Client: An arginine projects from a helix in the middle of this site, flanked by charged and hydrophobic neighbours. The target is a phage transcriptional regulator of the RinA family, and the binder is an antibody Fv.

Target: MMTAKEFLKQAYRLNELINSDLEELQNLRDLSRSVSSPVLEEKVSRTKSTDPPFEKYVIRIVDLEQQIQQEVEQLVKLKSDIREAINQMENVDEKLILRYRYINFLNWEEICVNLNVSMRTVHRLHSSALQHLKVPK

Starting design: VH: EVQLQESGPGLVKPGGSLSLSCAASGFFITPYGMSWVRQTPERGLEWVAYIDHRGSAYYAPSTVKGRFTVSRDNAKNTLYLQMNSLTSEDTAVYYCAATPMDEGPGALYWGQGTLVTVSS VL: DIQMTQSPASLSASVGDRVTITCRASENIKKYLAWYQQKPGKSPKLLVYNADSLEEGVPSRFSGSGSGTDFSLTISSLQPEDFATYYCQHTYNPLYTFGSGTKLEIK

Folding the sequences together gives this model.
């Protein structure tokens, strides 16, 4: 059985993966622009490669874009499931903490500011919220 | 409910091939590293293959010798193992398992296991 | 390959006993070691990761220790449900070698 913490952490894990993939995508796009420079292309023309670097970058970029699209679709579905589970809770402060943390991805300091409470209070409410959240089957 | 479910048991003659699948439900496998682990009473647990979220695959080199291929389909939430050139030494219970990426941890979720028998 | 040497192979103990199981890696794996519990007919269950981090929901009587090449799992006061087979595993690289297991039996 999945714990409330594991259920909520799914969104964090998937968000971190998407951010990592976006960083890789940006790196590949930067490399593709560097390789396609007219000056650079002229200087590397005598290399003995059967796999031209530019064509490899384009194929990988397309594949990664499709992968990111799938990951984003999964994150949207997951956030919807998490919102529904949170919406069934009774305590407003517990609901807000879970929304800030697991839907909006705020850090604990930002949550303290938004709720105007101490760090100790935020962690206490978070622990209580985890006990009250009903994980969907 | 979190579940990993391996395909049903298989009986194969030596030299044959078998494909295993592992369907996940209740969570997305996408941000997890995925593994195949096999077990016999004599050898205990033996790690067979691992595939990360990007599809990079790693294999137990002395055990599989290019005979096995692990793959994943994140859109179908399923892990696969293709096994070729099977021998009696490949008879075991095969588990699929999921390892979270955000820590250097062991496998957190396990399937119930499926028996693969290689016998004449 | 990193070899994992686990000892003892079997161990008899009584409810309430303190038990220690050891695991040695053939090379330095820092703290990348996991411990699993497995009962007959069941899948392994993760107890400890990163040598000394207790997985959520695992009773506090379980503790892991060690770094480098020498590691141990300790159960401070055995309960009836703790009689099982225990495995160590390095998680240092993707060739995730297991120890041979320790069968813990009721005395």
């Amino acid at each position: 059985m999945m714990t409330a913490k594991e259920f909520l952490k799914q969104a964090y894990r998937l968000n971190e993966l998407i951010n990592s993939d976006l960083e890789e995508l940006q790196n590949l796009r930067d490399l593709s622009r560097s390789v396609s420079s007219p000056v650079l292309e002229e200087k590397v023309s005598r290399t003995k490669s059967t796999d031209p670097p530019f064509e490899k970058y384009v194929i990988r970029i397309v594949d990664l874009e499709q992968q990111i699209q799938q990951e984003v679709e999964q994150l949207v579905k997951l956030k919807s499931d998490i919102r529904e589970a949170i919406n069934q809770m009774e305590n407003v402060d517990e609901k807000l903490i879970l929304r800030y943390r697991y839907i909006n991805f705020l850090n604990w300091e930002e949550i303290c500011v938004n709720l105007n409470v101490s760090m100790r209070t935020v962690h206490r409410l978070h622990s209580s919220a985890l006990q009250h959240l009903k994980v969907p089957k | 409910e979190v579940q990993l479910q391996e395909s049903g048991p298989g009986l194969v003659k030596p030299g044959g091939s078998l494909s295993l699948s592992c369907a996940a439900s209740g969570f997305f496998i996408t941000p997890y590293g995925m593994s195949w682990v096999r077990q016999t009473p004599e050898r205990g647990l033996e790690w067979v293959a691992y595939i990360d979220h990007r599809g990079s695959a790693y294999y137990a080199p002395s055990t599989v010798k290019g005979r096995f291929t692990v793959s994943r389909d994140n859109a179908k939430n399923t892990l696969y193992l293709q096994m070729n050139s099977l021998t009696s030494e490949d008879t075991a219970v095969y588990y699929c398992a999921a390892t979270p990426m955000d820590e250097g941890p062991g496998a957190l979720y396990w399937g119930q296991g499926t028996l693969v028998t290689v016998s004449s | 390959d990193i070899q994992m040497t686990q000892s003892p192979a079997s161990l008899s103990a009584s409810v309430g006993d303190r038990v220690t199981i050891t695991c040695r890696a053939s090379e330095n794996i820092k703290k990348y070691l996991a411990w699993y519990q497995q009962k007959p007919g069941k899948s392994p269950k993760l107890l400890v990761y990163n040598a000394d981090s207790l997985e959520e929901g695992v009773p506090s009587r379980f503790s892991g220790s060690g770094s480098g090449t020498d590691f141990s799992l300790t159960i401070s006061s055995l309960q009836p449900e703790d009689f099982a087979t225990y495995y160590c595993q390095h998680t240092y690289n993707p060739l995730y070698t297991f120890g041979s297991g320790t069968k813990l039996e009721i005395k």

Consultant: That arginine is target R13, numbering sequentially along each chain, with no antibody scheme. Every structure and binding effect here is computed, and none is measured. Each trial is compared with the template, the best design so far.

Client: What does heavy F28→R do?

Consultant: Heavy F28, in CDR-H1, lies against target Q74 and K77. Arginine is predicted to impair binding severely, and no reliable complex emerges. It probably gives up ring packing while bringing a positive charge near the target's lysine.

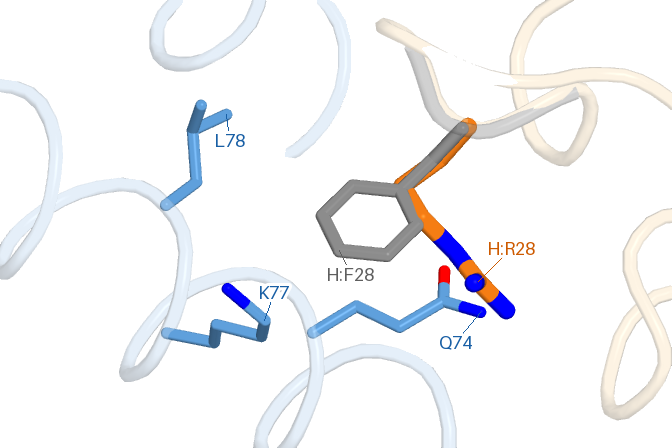
Heavy F28→R near target Q74, K77 and L78, with the old side chain gray, the new one orange and target residues blue. Throughout, dashed lines are the polar contacts of just the one model drawn; a bond that most other predictions lack is treated as absent in the text.

Client: What about heavy F28→Y, P31→V and P100→R together?

Consultant: Besides the ring's contacts, heavy P31 touches target R13 and L14, and heavy P100, in CDR-H3, touches target R13. This design is predicted to bind better and becomes the template.

Heavy Y28 rests on target Q74 and L78, with a backbone hydrogen bond to target Q10, while heavy V31 keeps the proline's partners. Heavy R100 forms a salt bridge with target E6, although it sits near the positive target R13. Elsewhere, heavy Y32 hydrogen-bonds to target E6, heavy E103 pairs with target K9, and heavy T30 loses its packing. The added polar contacts may explain the gain, but no single substitution can take credit.

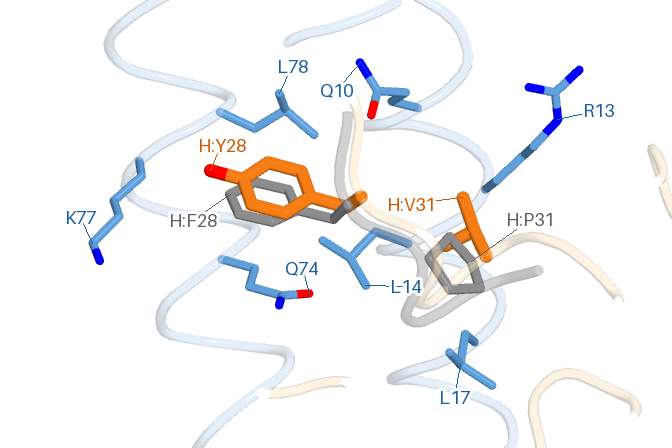
Heavy F28→Y and P31→V with target Q10, R13, L14, Q74 and L78.

Client: On that template, how do heavy Y32→H, D102→G and Y109→D fare?

Consultant: Heavy Y32 bonds to target E6, heavy D102 makes salt bridges with target K9 and R13, and heavy Y109 leans on target M2. Computed binding drops sharply, leaving no dependable pose. Losing the acid that serves both basic residues is one plausible cause.

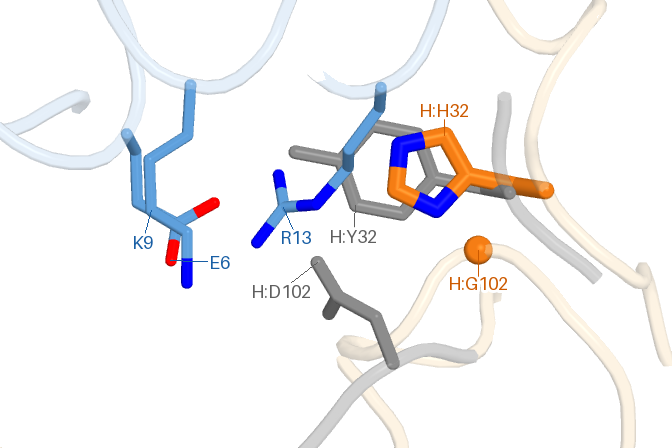
Heavy D102→G and Y32→H with target E6, K9 and R13.

Client: And heavy Y32→R alone?

Consultant: This replaces the tyrosine hydrogen-bonded to target E6. It is predicted to improve binding greatly, so it joins the template.

Heavy R32 now forms the salt bridge with target E6. Heavy R100 gives up that bridge, along with its unfavorable closeness to target R13, and heavy M101 settles against target E6, K9 and Q10. Position 32 seems the better place from which to offer the glutamate a positive charge.

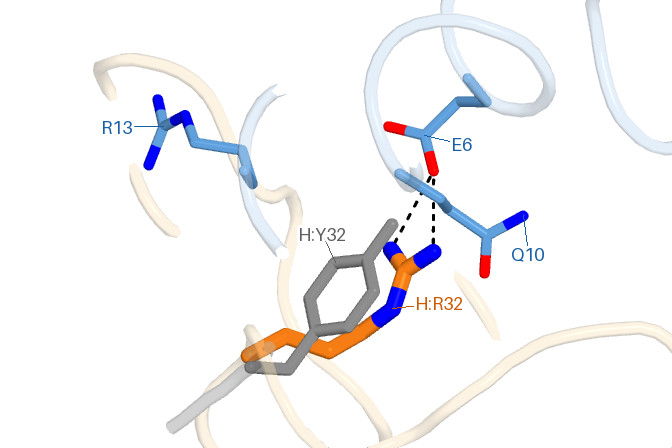
Heavy Y32→R with target E6, Q10 and R13.

Client: What happens with heavy R54→H, M101→E and Y109→M?

Consultant: Heavy R54, in CDR-H2, hydrogen-bonds to target S20 and pairs with target D21. Heavy M101 lies across target E6, K9, Q10 and R13, and heavy Y109 now hydrogen-bonds to target E6. The variant is predicted to bind far worse and cannot be placed with confidence. A lost salt bridge and a new acid near target E6 could both contribute.

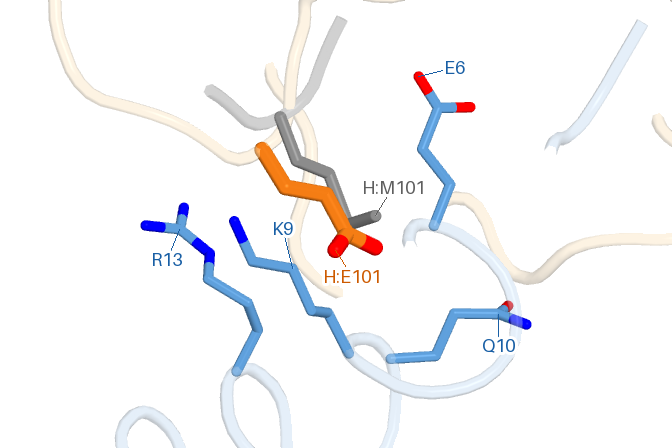
Heavy M101→E with target E6, K9, Q10 and R13.

Client: Suppose the only substitution is heavy Y109→T.

Consultant: The tyrosine reaches target E6 with a hydrogen bond. With threonine, computed binding goes down steeply. The new residue has no stable target contact, presumably because it is too short. Heavy R54 also loses its bridge to target D21, suggesting a wider shift in fit.

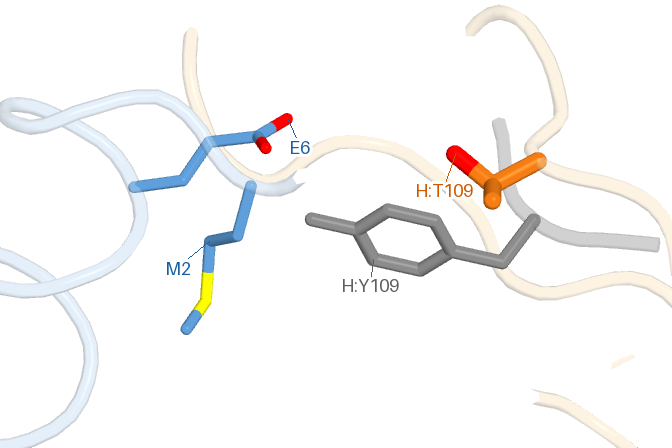
Heavy Y109→T with target M2 and E6.

Client: How about heavy M101→P?

Consultant: The methionine spans target E6, K9, Q10 and R13, with a backbone hydrogen bond to that arginine. Proline is predicted to impair binding greatly. It keeps the backbone bond and still touches target E6 and Q10, but no longer covers target K9 or R13. Heavy L108 also leaves target E6, while heavy R32 and Y109 add contacts. The compact ring probably cannot cover the helix as a long, flexible side chain does.

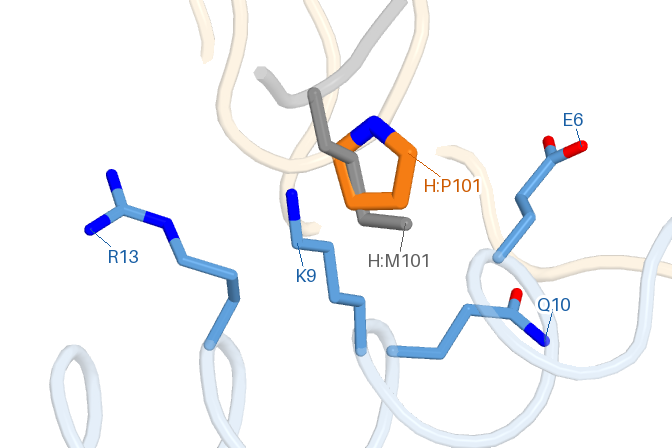
Heavy M101→P with target E6, K9, Q10 and R13.

Client: What of heavy F27→S, M101→Q and D102→K?

Consultant: Heavy F27 only grazes target M2 and Q10, heavy M101 covers the helix, and heavy D102 pairs with target K9 and R13. Predicted binding is much worse, with no trustworthy arrangement. A lysine facing those positive residues is a likely culprit, though this trial does not isolate it.

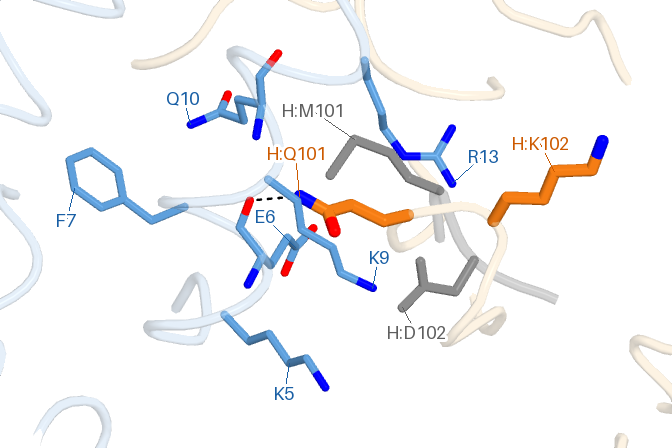
Heavy M101→Q and D102→K with target E6, K9, Q10 and R13.

Client: And heavy Y28→F, V31→P and R32→Y, which restore starting residues?

Consultant: Heavy Y28 meets target Q10, Q74 and L78, heavy V31 meets target R13 and L14, and heavy R32 pairs with target E6. Computed binding falls a long way. The backbone bond to target Q10 and the packing on target L14 disappear, and heavy Y32 merely brushes the target. Heavy R100 returns to target E6, close to target R13 again, while heavy M101 loses much of its packing. That mirrors the Y32→R trial, so position 32 probably accounts for a good part of the loss.

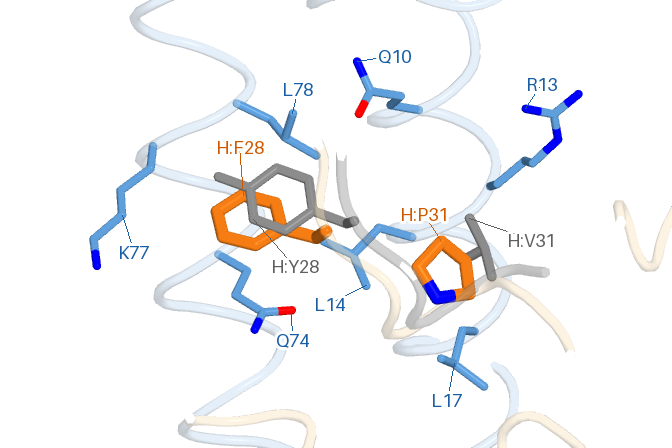
Heavy Y28→F and V31→P with target Q10, R13, L14, Q74, K77 and L78.

Client: What do heavy F27→L, Y28→W and Y109→L give?

Consultant: Heavy F27 skims target M2 and Q10, heavy Y28 rests on target Q74 and L78, and heavy Y109 bonds to target E6. The combination is predicted to bind much worse. Heavy W28 keeps the tyrosine's contacts and adds target K77, and heavy L27 stays peripheral. Heavy L109, however, finds no lasting partner, and heavy R54 loses target S20 and D21. The resemblance to heavy Y109→T points toward position 109.

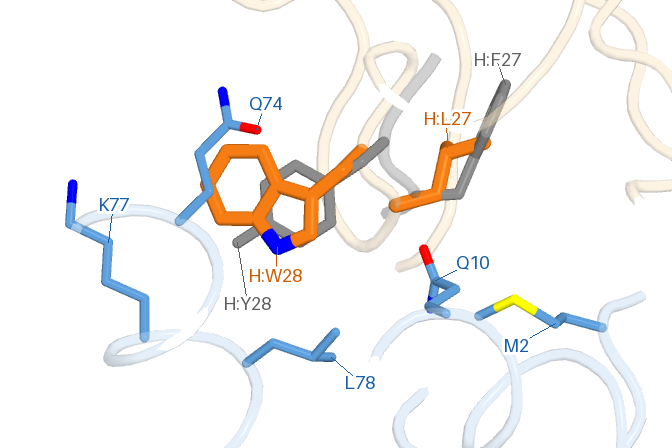
Heavy Y28→W and F27→L with target M2, Q10, Q74, K77 and L78.

Client: And heavy F27→M by itself?

Consultant: The phenylalanine has only glancing contact with target M2 and Q10. Computed binding is essentially unchanged, and the template keeps heavy F27. Methionine grazes the same residues, so this edge position seems to accept either hydrophobic side chain.

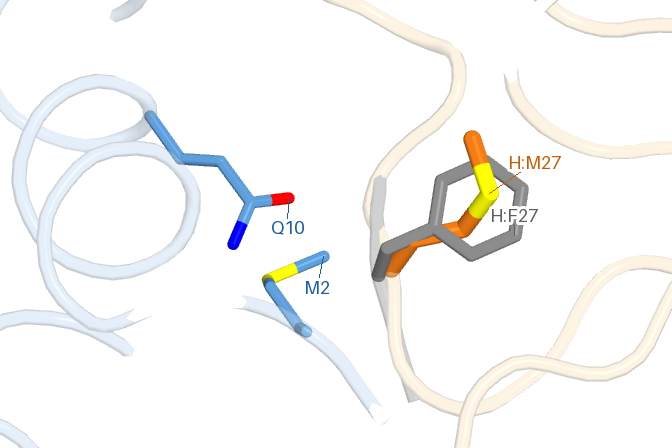
Heavy F27→M with target M2 and Q10.

Client: How do heavy Y28→K, R32→L and L108→I behave?

Consultant: Heavy Y28 lies on target Q74 and L78, while heavy R32 pairs with target E6 and heavy L108 presses against it. These substitutions are predicted to impair binding heavily, and the pose becomes uncertain. Leucine cannot make the salt bridge, and lysine may share arginine's problem at heavy position 28.

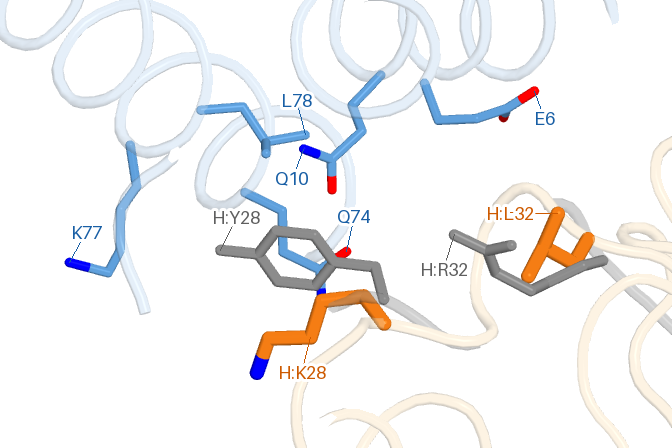
Heavy Y28→K and R32→L with target E6, Q10, Q74, K77 and L78.

Client: What about heavy R32→K, L108→F and Y109→F?

Consultant: All the old residues meet target E6, through a salt bridge, packing and a hydrogen bond respectively. Computed binding goes down sharply, with no convincing complex. Lysine keeps the charge but lacks arginine's reach and forked tip, heavy F108 adds bulk, and heavy F109 lacks the hydroxyl. The fit around this glutamate may be exacting, but the effects cannot be separated.

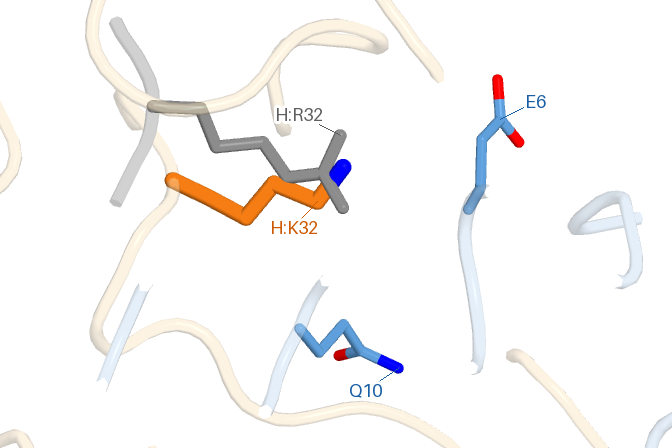
Heavy R32→K with target E6 and Q10.

Client: And heavy Y28→N, T30→Y and L108→K?

Consultant: Heavy Y28 sits against target Q74 and L78, heavy T30 hydrogen-bonds to target Q74, and heavy L108 touches target E6. This variant is predicted to bind far worse. Its placement is too doubtful for contacts to explain why, though losing the ring or crowding heavy position 30 could matter.

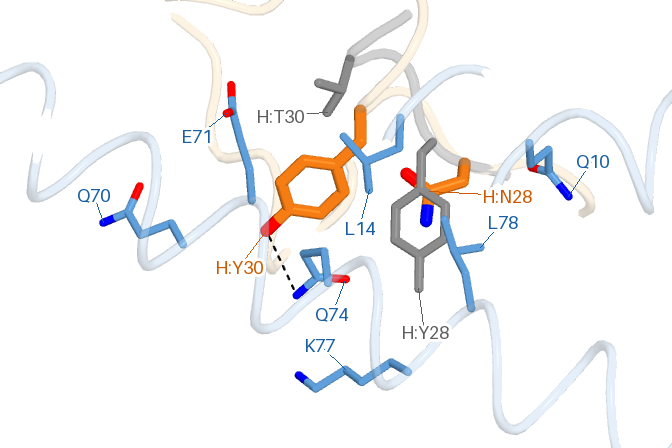
Heavy T30→Y and Y28→N with target Q10, L14, E71, Q74 and L78.

Client: What does heavy Y109→E do?

Consultant: It replaces the tyrosine bonded to target E6, and is predicted to impair binding strongly. The new acid lies near that glutamate, so repulsion is likely. Heavy M101 and L108 both lose their packing on target E6, and heavy D102 loses its bridge to target K9.

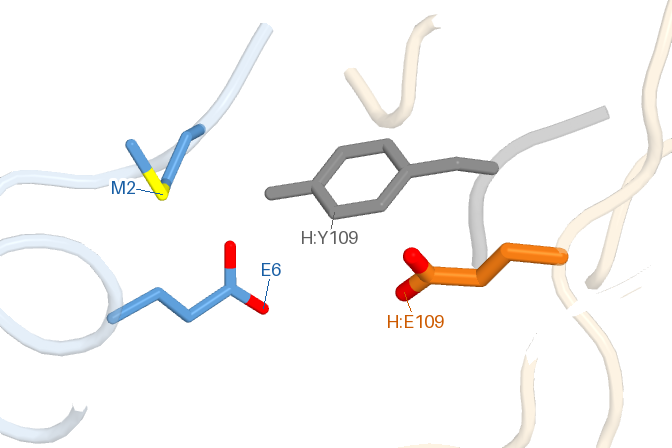
Heavy Y109→E with target M2 and E6.

Client: Which design comes out best overall?

Consultant: The template carrying heavy F28→Y, P31→V, Y32→R and P100→R. It is predicted to bind far better than the start, with moderate confidence in the modelled interface.

Final design: VH: EVQLQESGPGLVKPGGSLSLSCAASGFYITVRGMSWVRQTPERGLEWVAYIDHRGSAYYAPSTVKGRFTVSRDNAKNTLYLQMNSLTSEDTAVYYCAATRMDEGPGALYWGQGTLVTVSS VL: DIQMTQSPASLSASVGDRVTITCRASENIKKYLAWYQQKPGKSPKLLVYNADSLEEGVPSRFSGSGSGTDFSLTISSLQPEDFATYYCQHTYNPLYTFGSGTKLEIK

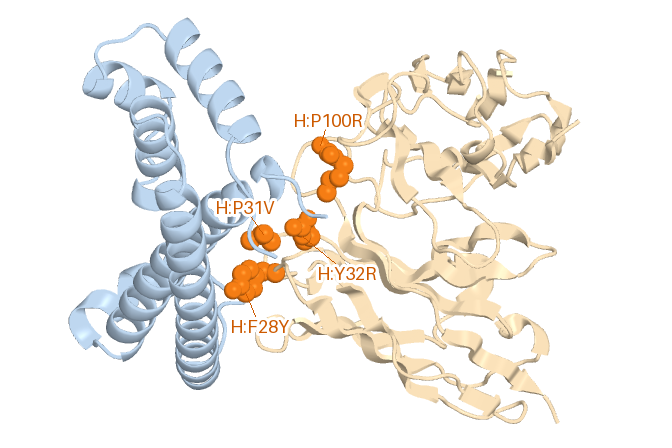
The whole final complex, with the target pale blue, the binder pale orange and side chains that differ from the start as orange spheres.

Client: So what does this target want from a binder?

Consultant: The predictions favor a heavy chain that matches the charges along the target's helix. Target E6 is best served by arginine at heavy 32 and a long hydrogen-bond donor, tyrosine, at heavy 109, with heavy L108 alongside. Flexible methionine at heavy 101 covers the stretch from target E6 to R13. Single substitutions support the choices at heavy 32, 101 and 109.

Less directly, the predictions favor an acid at heavy 102 for target K9 and R13, arginine at heavy 54 for target S20 and D21, an aromatic ring at heavy 28 against target Q74 and L78, and a small hydrophobic residue at heavy 31. They argue against positive charge at heavy 28 and probably 102, proline at heavy 101, and a short or acidic side chain at heavy 109.